# Shaping a nanobody against a Bacillales receiver domain

The target is a cyclic-phosphate processing receiver domain-containing protein from Bacillales, possibly represented here by a single domain.

Target sequence: MQRCNIFLDDVRPGPDDYIVVKTAEECILLLKTGEPVSHLSLDHDLGSKRKNGFEVILYLLENQHFPDRITIHSANAPEGKKMYQHLLEGKRTGTVPEHVKVTHRPLPLTF

Starting nanobody: EVQLVESGGGLVQPGGSLRLSCAASGFTFRNRNMYWVRQAPGKGLEWVSEIWPVVNYTKYPDSVKGRFTISRDNAKNTLYLQMNSLRPEDTAVYYCAKQALGSSPLPFDYRGQGTLVTVSS

This is the structural model for those sequences.
Amino acid sequence: MQRCNIFLDDVRPGPDDYIVVKTAEECILLLKTGEPVSHLSLDHDLGSKRKNGFEVILYLLENQHFPDRITIHSANAPEGKKMYQHLLEGKRTGTVPEHVKVTHRPLPLTF
Amino acid sequence: EVQLVESGGGLVQPGGSLRLSCAASGFTFRNRNMYWVRQAPGKGLEWVSEIWPVVNYTKYPDSVKGRFTISRDNAKNTLYLQMNSLRPEDTAVYYCAKQALGSSPLPFDYRGQGTLVTVSS
């Protein structure tokens, strides 16, 4: 089974070689399929009346279902930092496996 | 250029079956949610089916659930809709649509001319 790449963002179109999801709920449903994931790239802000990308972090930590690589690409620096720091704490406690690469790399908005 | 070319429509009697096809190009088909939508004369677009890039996730509204089956062949960049137990209210132009990316008011983006399905005695 070929590993997939997932891009969670409601504004940016995402890379062509990524599966794009626009809501935390859709992202979690995709992760629940058990398909191996190479790269998961997450925004925080997904619309004012929807769950944000932090919900995906909570799902990952609770269910220990980790991609090889997780990037927080949110332009919302304070909230993106919180998401990133939760994953780093998971690495310190052993909840997040040592091989999982975690980065915080905000992307520019498209246009 | 994104292209979606629908085929397989026609005239059938109530209770009959048809299989629609959609040839896709110009995007990475295997990574996109794909949709069938339809438009009856004088009506708006109605979502008919949705399939995600993973093989186990399909969705249908109650009006077609159990009668229609969406499927995809990622090697051929082709989307299908198997329609069974057709009813006169299924008469419409059927469009293949891909996931809309970015800031879009609709979750899907359709481009083709569609294929006409007429269910009539």

The target site comprises a loop from Asp10 to Tyr18, a strand carrying Ile19 and Val20, and a helix presenting Glu26, Leu29, Leu30 and Thr33, flanked by Lys22 and Glu35. Numbering runs sequentially along each chain and follows no antibody scheme.

All structures and binding effects here are computed, not measured. Each mutant is compared with the incumbent, the best design so far. Residues belong to the nanobody unless labelled as the target's.

## CDR2 on the helix, CDR3 on the loop

The first mutant combines Tyr57→Ile and Ser103→Arg. Tyr57 only grazes target Leu29, and Ser103 brushes target Asp10 and Val11. The pair is predicted to improve binding and becomes the incumbent. Ile57 packs against target Leu29 and Thr33, while Arg103 stays peripheral. Nearby, Val55 gains contact with target Glu35 and Val54 loses its packing against target Leu30. A branched aliphatic side chain plausibly suits this helix, though neither swap is tested alone.

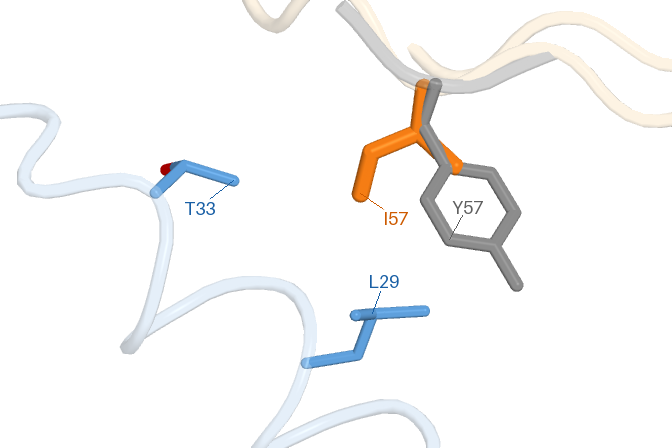
Tyr57→Ile beside target Leu29 and Thr33, with the old side chain gray, the new one orange and target residues blue. The close-ups each come from a single predicted structure, whose polar contacts are dashed; only those that persist from model to model count as bonds in the text.

Next come Trp52→Leu and Val55→Gly. Trp52 lies across target Glu26, Leu29 and Leu30, and Val55 meets target Thr33 and Glu35. The swaps are predicted to strengthen binding, and both are kept. Leu52 and Gly55 make little contact, but Asn33 gains a hydrogen bond to target Glu26, which also comes near the like-charged Glu50. These mixed changes do not clearly explain the gain.

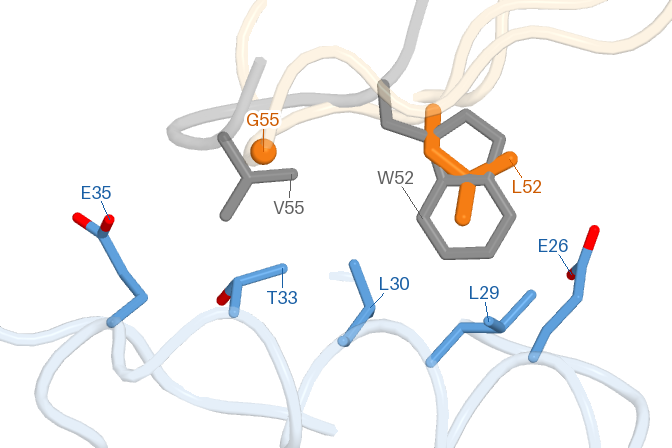
Trp52→Leu and Val55→Gly with target Glu26, Leu29, Leu30, Thr33 and Glu35.

## Around the central strand

Asn31→Pro is paired with Gly102→Ala. Asn31 rests against target Tyr18 and Ile19, and the Gly102 backbone hydrogen-bonds to target Lys22. This mutant is predicted to impair binding severely and cannot be placed reliably on the target. Both swaps restrict the backbone, which may distort the loops.

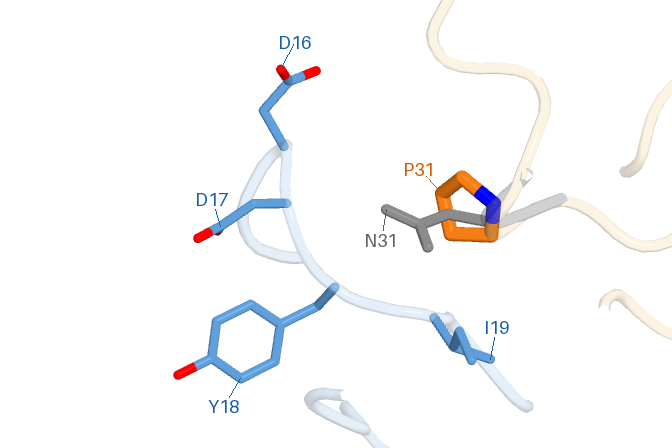
Asn31→Pro overlaid on the incumbent's pose, beside target Asp16 through Ile19.

Another mutant carries Thr28→Arg, Ala100→Asp and Leu101→Gln. Thr28 skims target Asp16, the Ala100 backbone bonds to target Lys22, and Leu101 sits against target Pro13 and Val20. Together they are predicted to weaken binding greatly, leaving no dependable pose. A polar amide on that nonpolar patch is one possible cause.

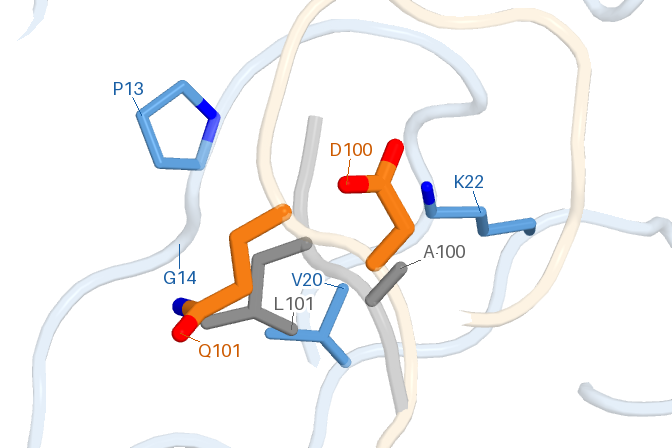
Leu101→Gln and Ala100→Asp near target Pro13, Val20 and Lys22.

Pro53→Glu and Ile57→Tyr alter the CDR2 contacts with target Ile19 and with target Leu29 and Thr33, respectively. They are predicted to impair binding sharply, and the docking becomes uncertain. Glutamate would bring charge to a hydrophobic contact, while tyrosine probably surrenders the isoleucine's fit.

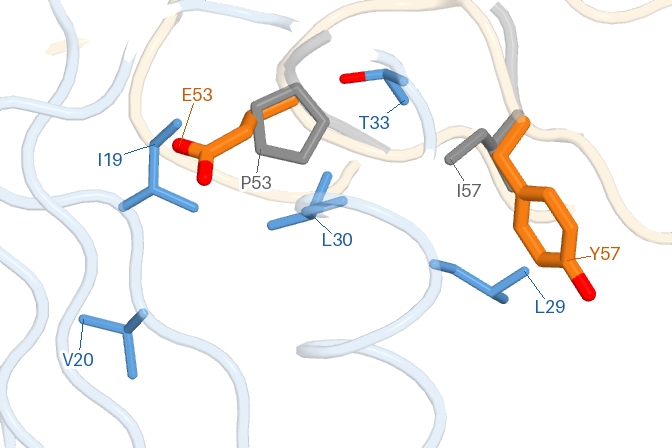
Pro53→Glu and Ile57→Tyr superimposed on the incumbent's pose, with target Ile19, Leu29 and Thr33.

Asn33→Gly replaces the hydrogen-bond partner of target Glu26, and Leu101→Gln again changes the residue on target Pro13 and Val20. The combination is predicted to weaken binding markedly, with no convincing arrangement of the complex. Losing either the polar bond or the nonpolar packing could contribute.

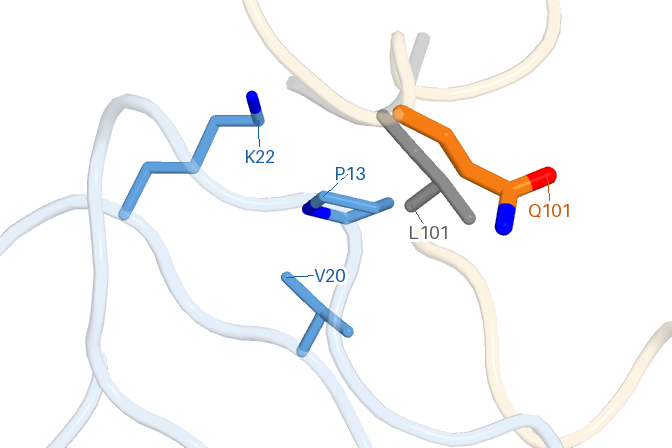
Leu101→Gln beside target Pro13, Val20 and Lys22.

Now consider Arg32→Lys with Val54→Met. Arg32 hydrogen-bonds to the backbone of target Tyr18, while Val54 lightly touches target Ile19 and Leu30. These swaps are predicted to impair binding heavily, and no trustworthy pose emerges. Lysine keeps the charge but may miss arginine's bonding geometry, and methionine may be too long.

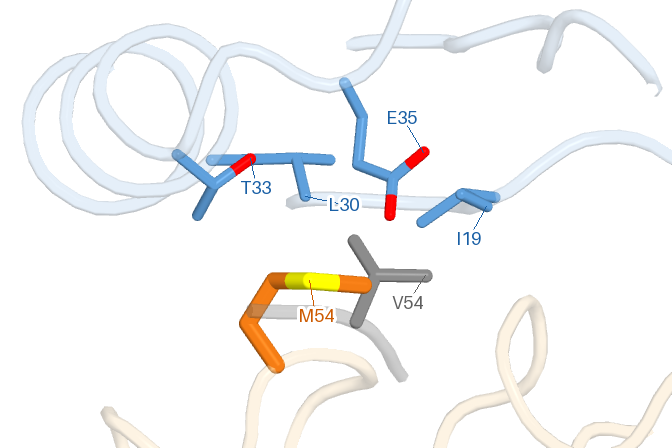
Val54→Met among target Ile19, Leu30, Thr33 and Glu35.

Asn31→Phe and Leu101→Ser change the residues lying on target Tyr18 and Ile19 and on target Pro13 and Val20. The mutant is predicted to weaken binding drastically, and its placement is unresolved. Serine is probably too small and polar to stand in for leucine, although phenylalanine may share the blame.

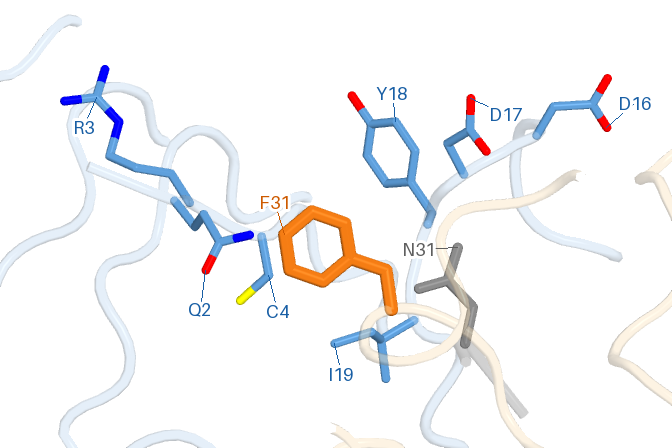
Asn31→Phe near target Gln2 and Asp16 through Ile19.

Ala100→Asp returns with Leu101→Phe, at the backbone bond to target Lys22 and the contact with target Pro13 and Val20. This pair is predicted to impair binding greatly. Without a reliable pose, an oversized ring cannot be distinguished from a poorly tolerated aspartate.

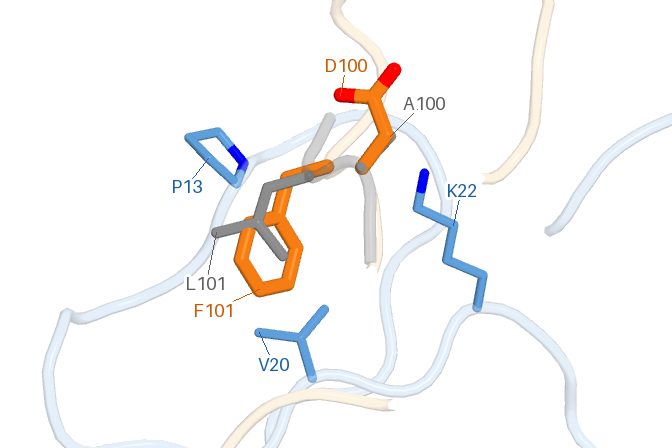
Ala100→Asp and Leu101→Phe laid onto the incumbent's pose, with target Pro13, Val20 and Lys22.

## The acidic loop and the helix face

One mutant joins Arg32→Glu, Gly55→Arg and Lys59→Arg. Arg32 bonds to the target Tyr18 backbone, while Gly55 and Lys59 just reach target Thr33 and Glu26, respectively. The trio is predicted to weaken binding severely and yields no settled pose. Repulsion between Glu32 and target Asp16 is a reasonable suspect.

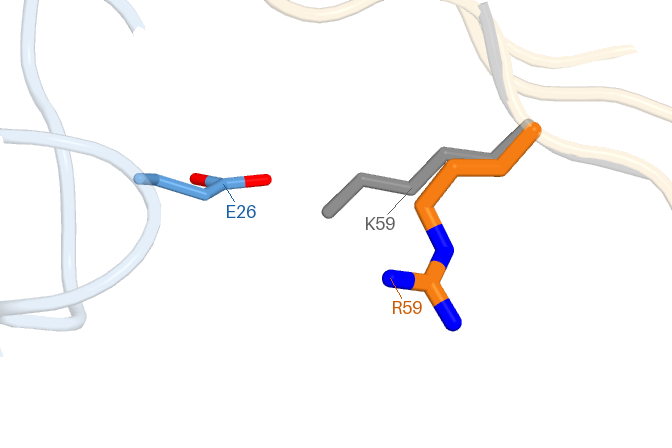
Lys59→Arg overlaid on the incumbent's pose, beside target Glu26.

Asn31→Phe is next combined with Lys59→Tyr. The old residues contact target Tyr18 and Ileand, faintly, target Glu26. The swaps are predicted to impair binding substantially. Phe31 packs against target Asp17, Tyr18 and Ile19, and Tyr59 grazes target Leu29. These contacts do not explain the loss, and they show that broader packing at one position guarantees nothing.

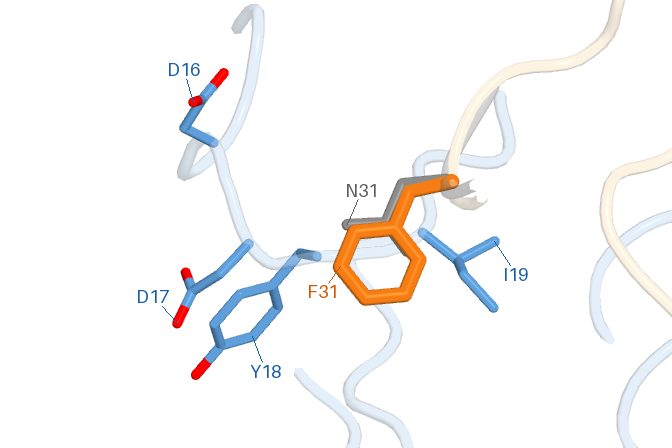
Asn31→Phe against target Asp16, Asp17, Tyr18 and Ile19.

## CDR3 and the neighbouring loops

Leu52→Trp, Leu101→Met and Arg103→Leu arrive together. Leu52 brushes target Glu26 and Leu30, Leu101 covers target Pro13 and Val20, and Arg103 by now shares a backbone-to-backbone hydrogen bond with target Val11. This mutant is predicted to improve binding and becomes the incumbent.

Trp52 regains its packing on target Glu26, Leu29 and Leu30, Met101 retains leucine's partners, and Leu103 adds packing on target Val11 while preserving the backbone bond. Target Glu26 loses both its bond to Asn33 and its closeness to Glu50. Better hydrophobic coverage likely helps, but no single swap earns the credit, especially since an earlier predicted gain involved removing this tryptophan.

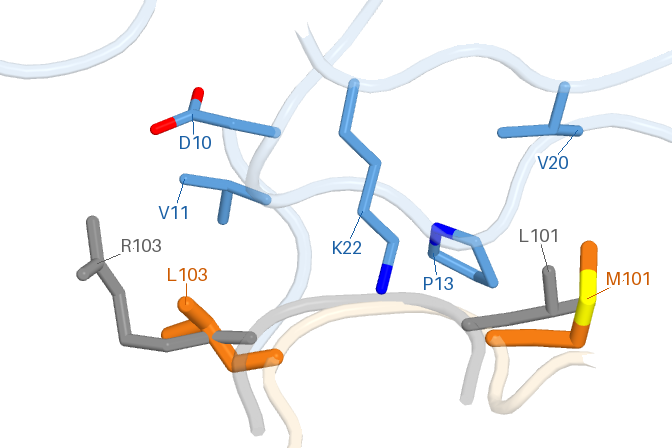
Leu101→Met and Arg103→Leu with target Asp10, Val11, Pro13, Val20 and Lys22.

The next swaps are Arg32→Lys, Ile57→Met and Gly102→Asp. Arg32 now forms a salt bridge with target Asp16 and bonds to the backbones of target Asp16 and Tyr18. Ile57 meets target Leu29 and Thr33, and Gly102 bonds to target Lys22. The set is predicted to weaken binding sharply, with no credible pose. Disruption of the arginine network or the CDR3 conformation could account for this.

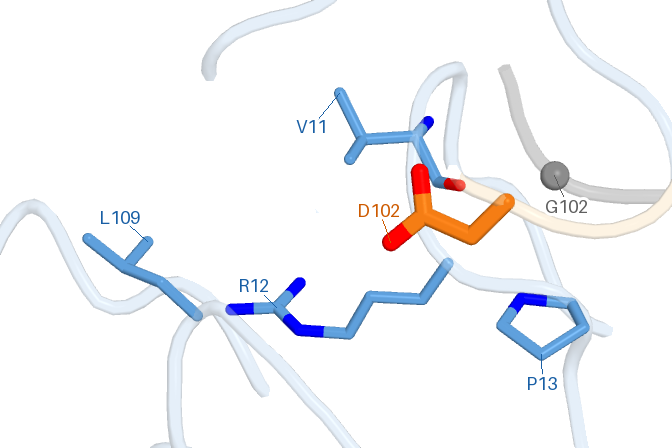
Gly102→Asp near target Val11, Arg12, Pro13 and Leu109.

Arg32→Trp and Gly102→Thr revisit those bonds to target Asp16, Tyr18 and Lys22. They are predicted to impair binding profoundly, and the complex is poorly defined. Tryptophan cannot form the salt bridge, and branched threonine may not fit where glycine does.

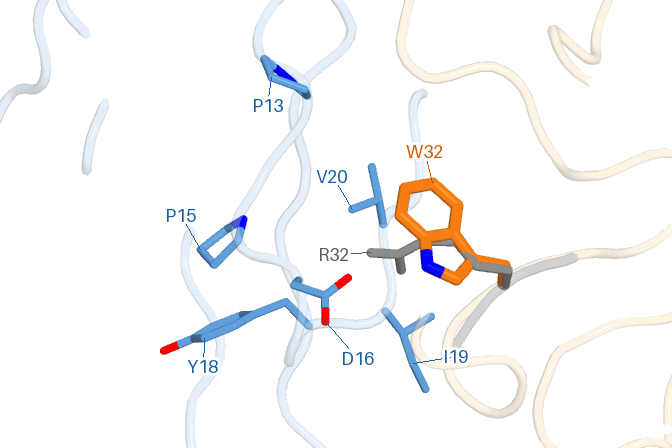
Arg32→Trp superimposed on the incumbent's pose, near target Pro15, Asp16 and Tyr18.

Asn31→Tyr accompanies Ala100→Glu and Gly102→Asp. Asn31 bonds to the target Asp16 backbone and leans on target Tyr18 and Ile19, while the other two offer backbone bonds to target Lys22. The mutant is predicted to weaken binding greatly and has no secure placement. Acids near a lysine might look attractive, but these backbone contacts probably depend more on loop shape than on side-chain charge.

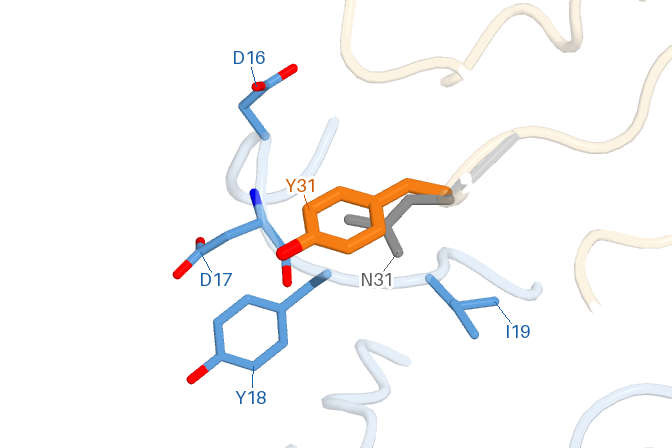
Asn31→Tyr laid onto the incumbent's pose, beside target Asp16 through Ile19.

Ile57→Trp comes with Leu103→Ile. Ile57 packs against target Leu29 and Thr33, and Leu103 both touches and hydrogen-bonds to target Val11. The pair is predicted to impair binding strongly. Trp57 finds no consistent contact, while Ile103 keeps the packing but loses the backbone bond. Excess bulk at 57 and branching close to the backbone at 103 are plausible causes.

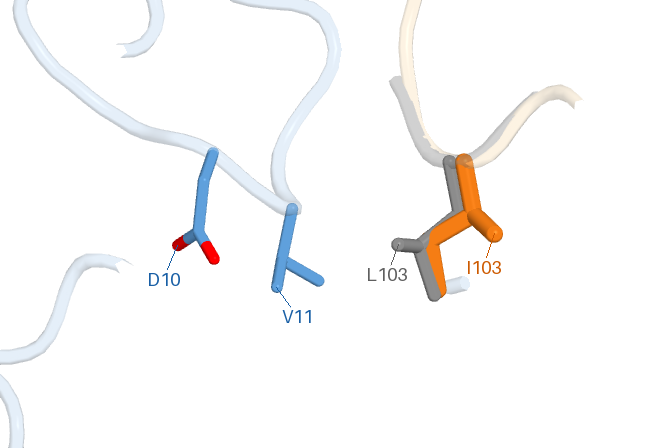
Leu103→Ile beside target Asp10 and Val11.

## The whole interface

The best design carries Val55→Gly, Tyr57→Ile, Leu101→Met and Ser103→Leu relative to the start. Together these are predicted to strengthen binding greatly, with moderate confidence in the modelled interface.

Best sequence: EVQLVESGGGLVQPGGSLRLSCAASGFTFRNRNMYWVRQAPGKGLEWVSEIWPVGNITKYPDSVKGRFTISRDNAKNTLYLQMNSLRPEDTAVYYCAKQAMGLSPLPFDYRGQGTLVTVSS

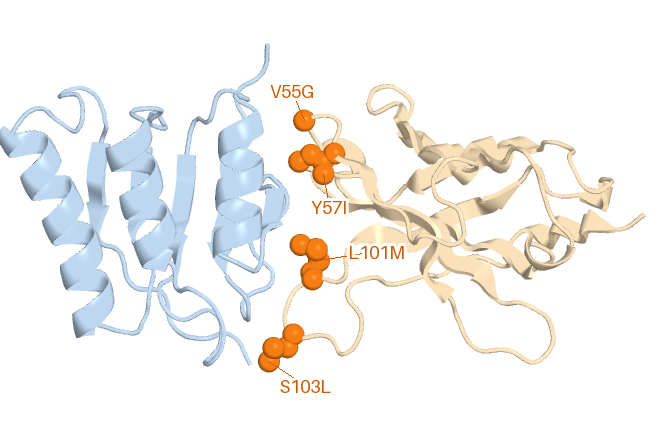
The final complex, with the target pale blue, the nanobody pale orange and side chains that differ from the start as orange spheres.

The predictions favor a polar CDR1: Arg32 pairs with target Asp16 and the nearby backbone, supported by Thr28 and Asn31. In CDR2 they favor nonpolar packing, with Pro53 and Val54 on target Ile19 and a compact Ile57 on the helix. Trp52 covers that helix in the best design, although leucine is tolerated alongside Gly55.

In CDR3 they favor Gln99 bonding to the target Val20 backbone, small Ala100 and Gly102 presenting their backbones to target Lys22, methionine or leucine at 101, and leucine at 103 against target Val11.

Because swaps always come in groups, the warnings are inferences. The predictions argue against replacing Arg32 or Gly102, and against proline or aromatics at 31, acids at 53 or 100, aromatics at 57, and polar residues at 101.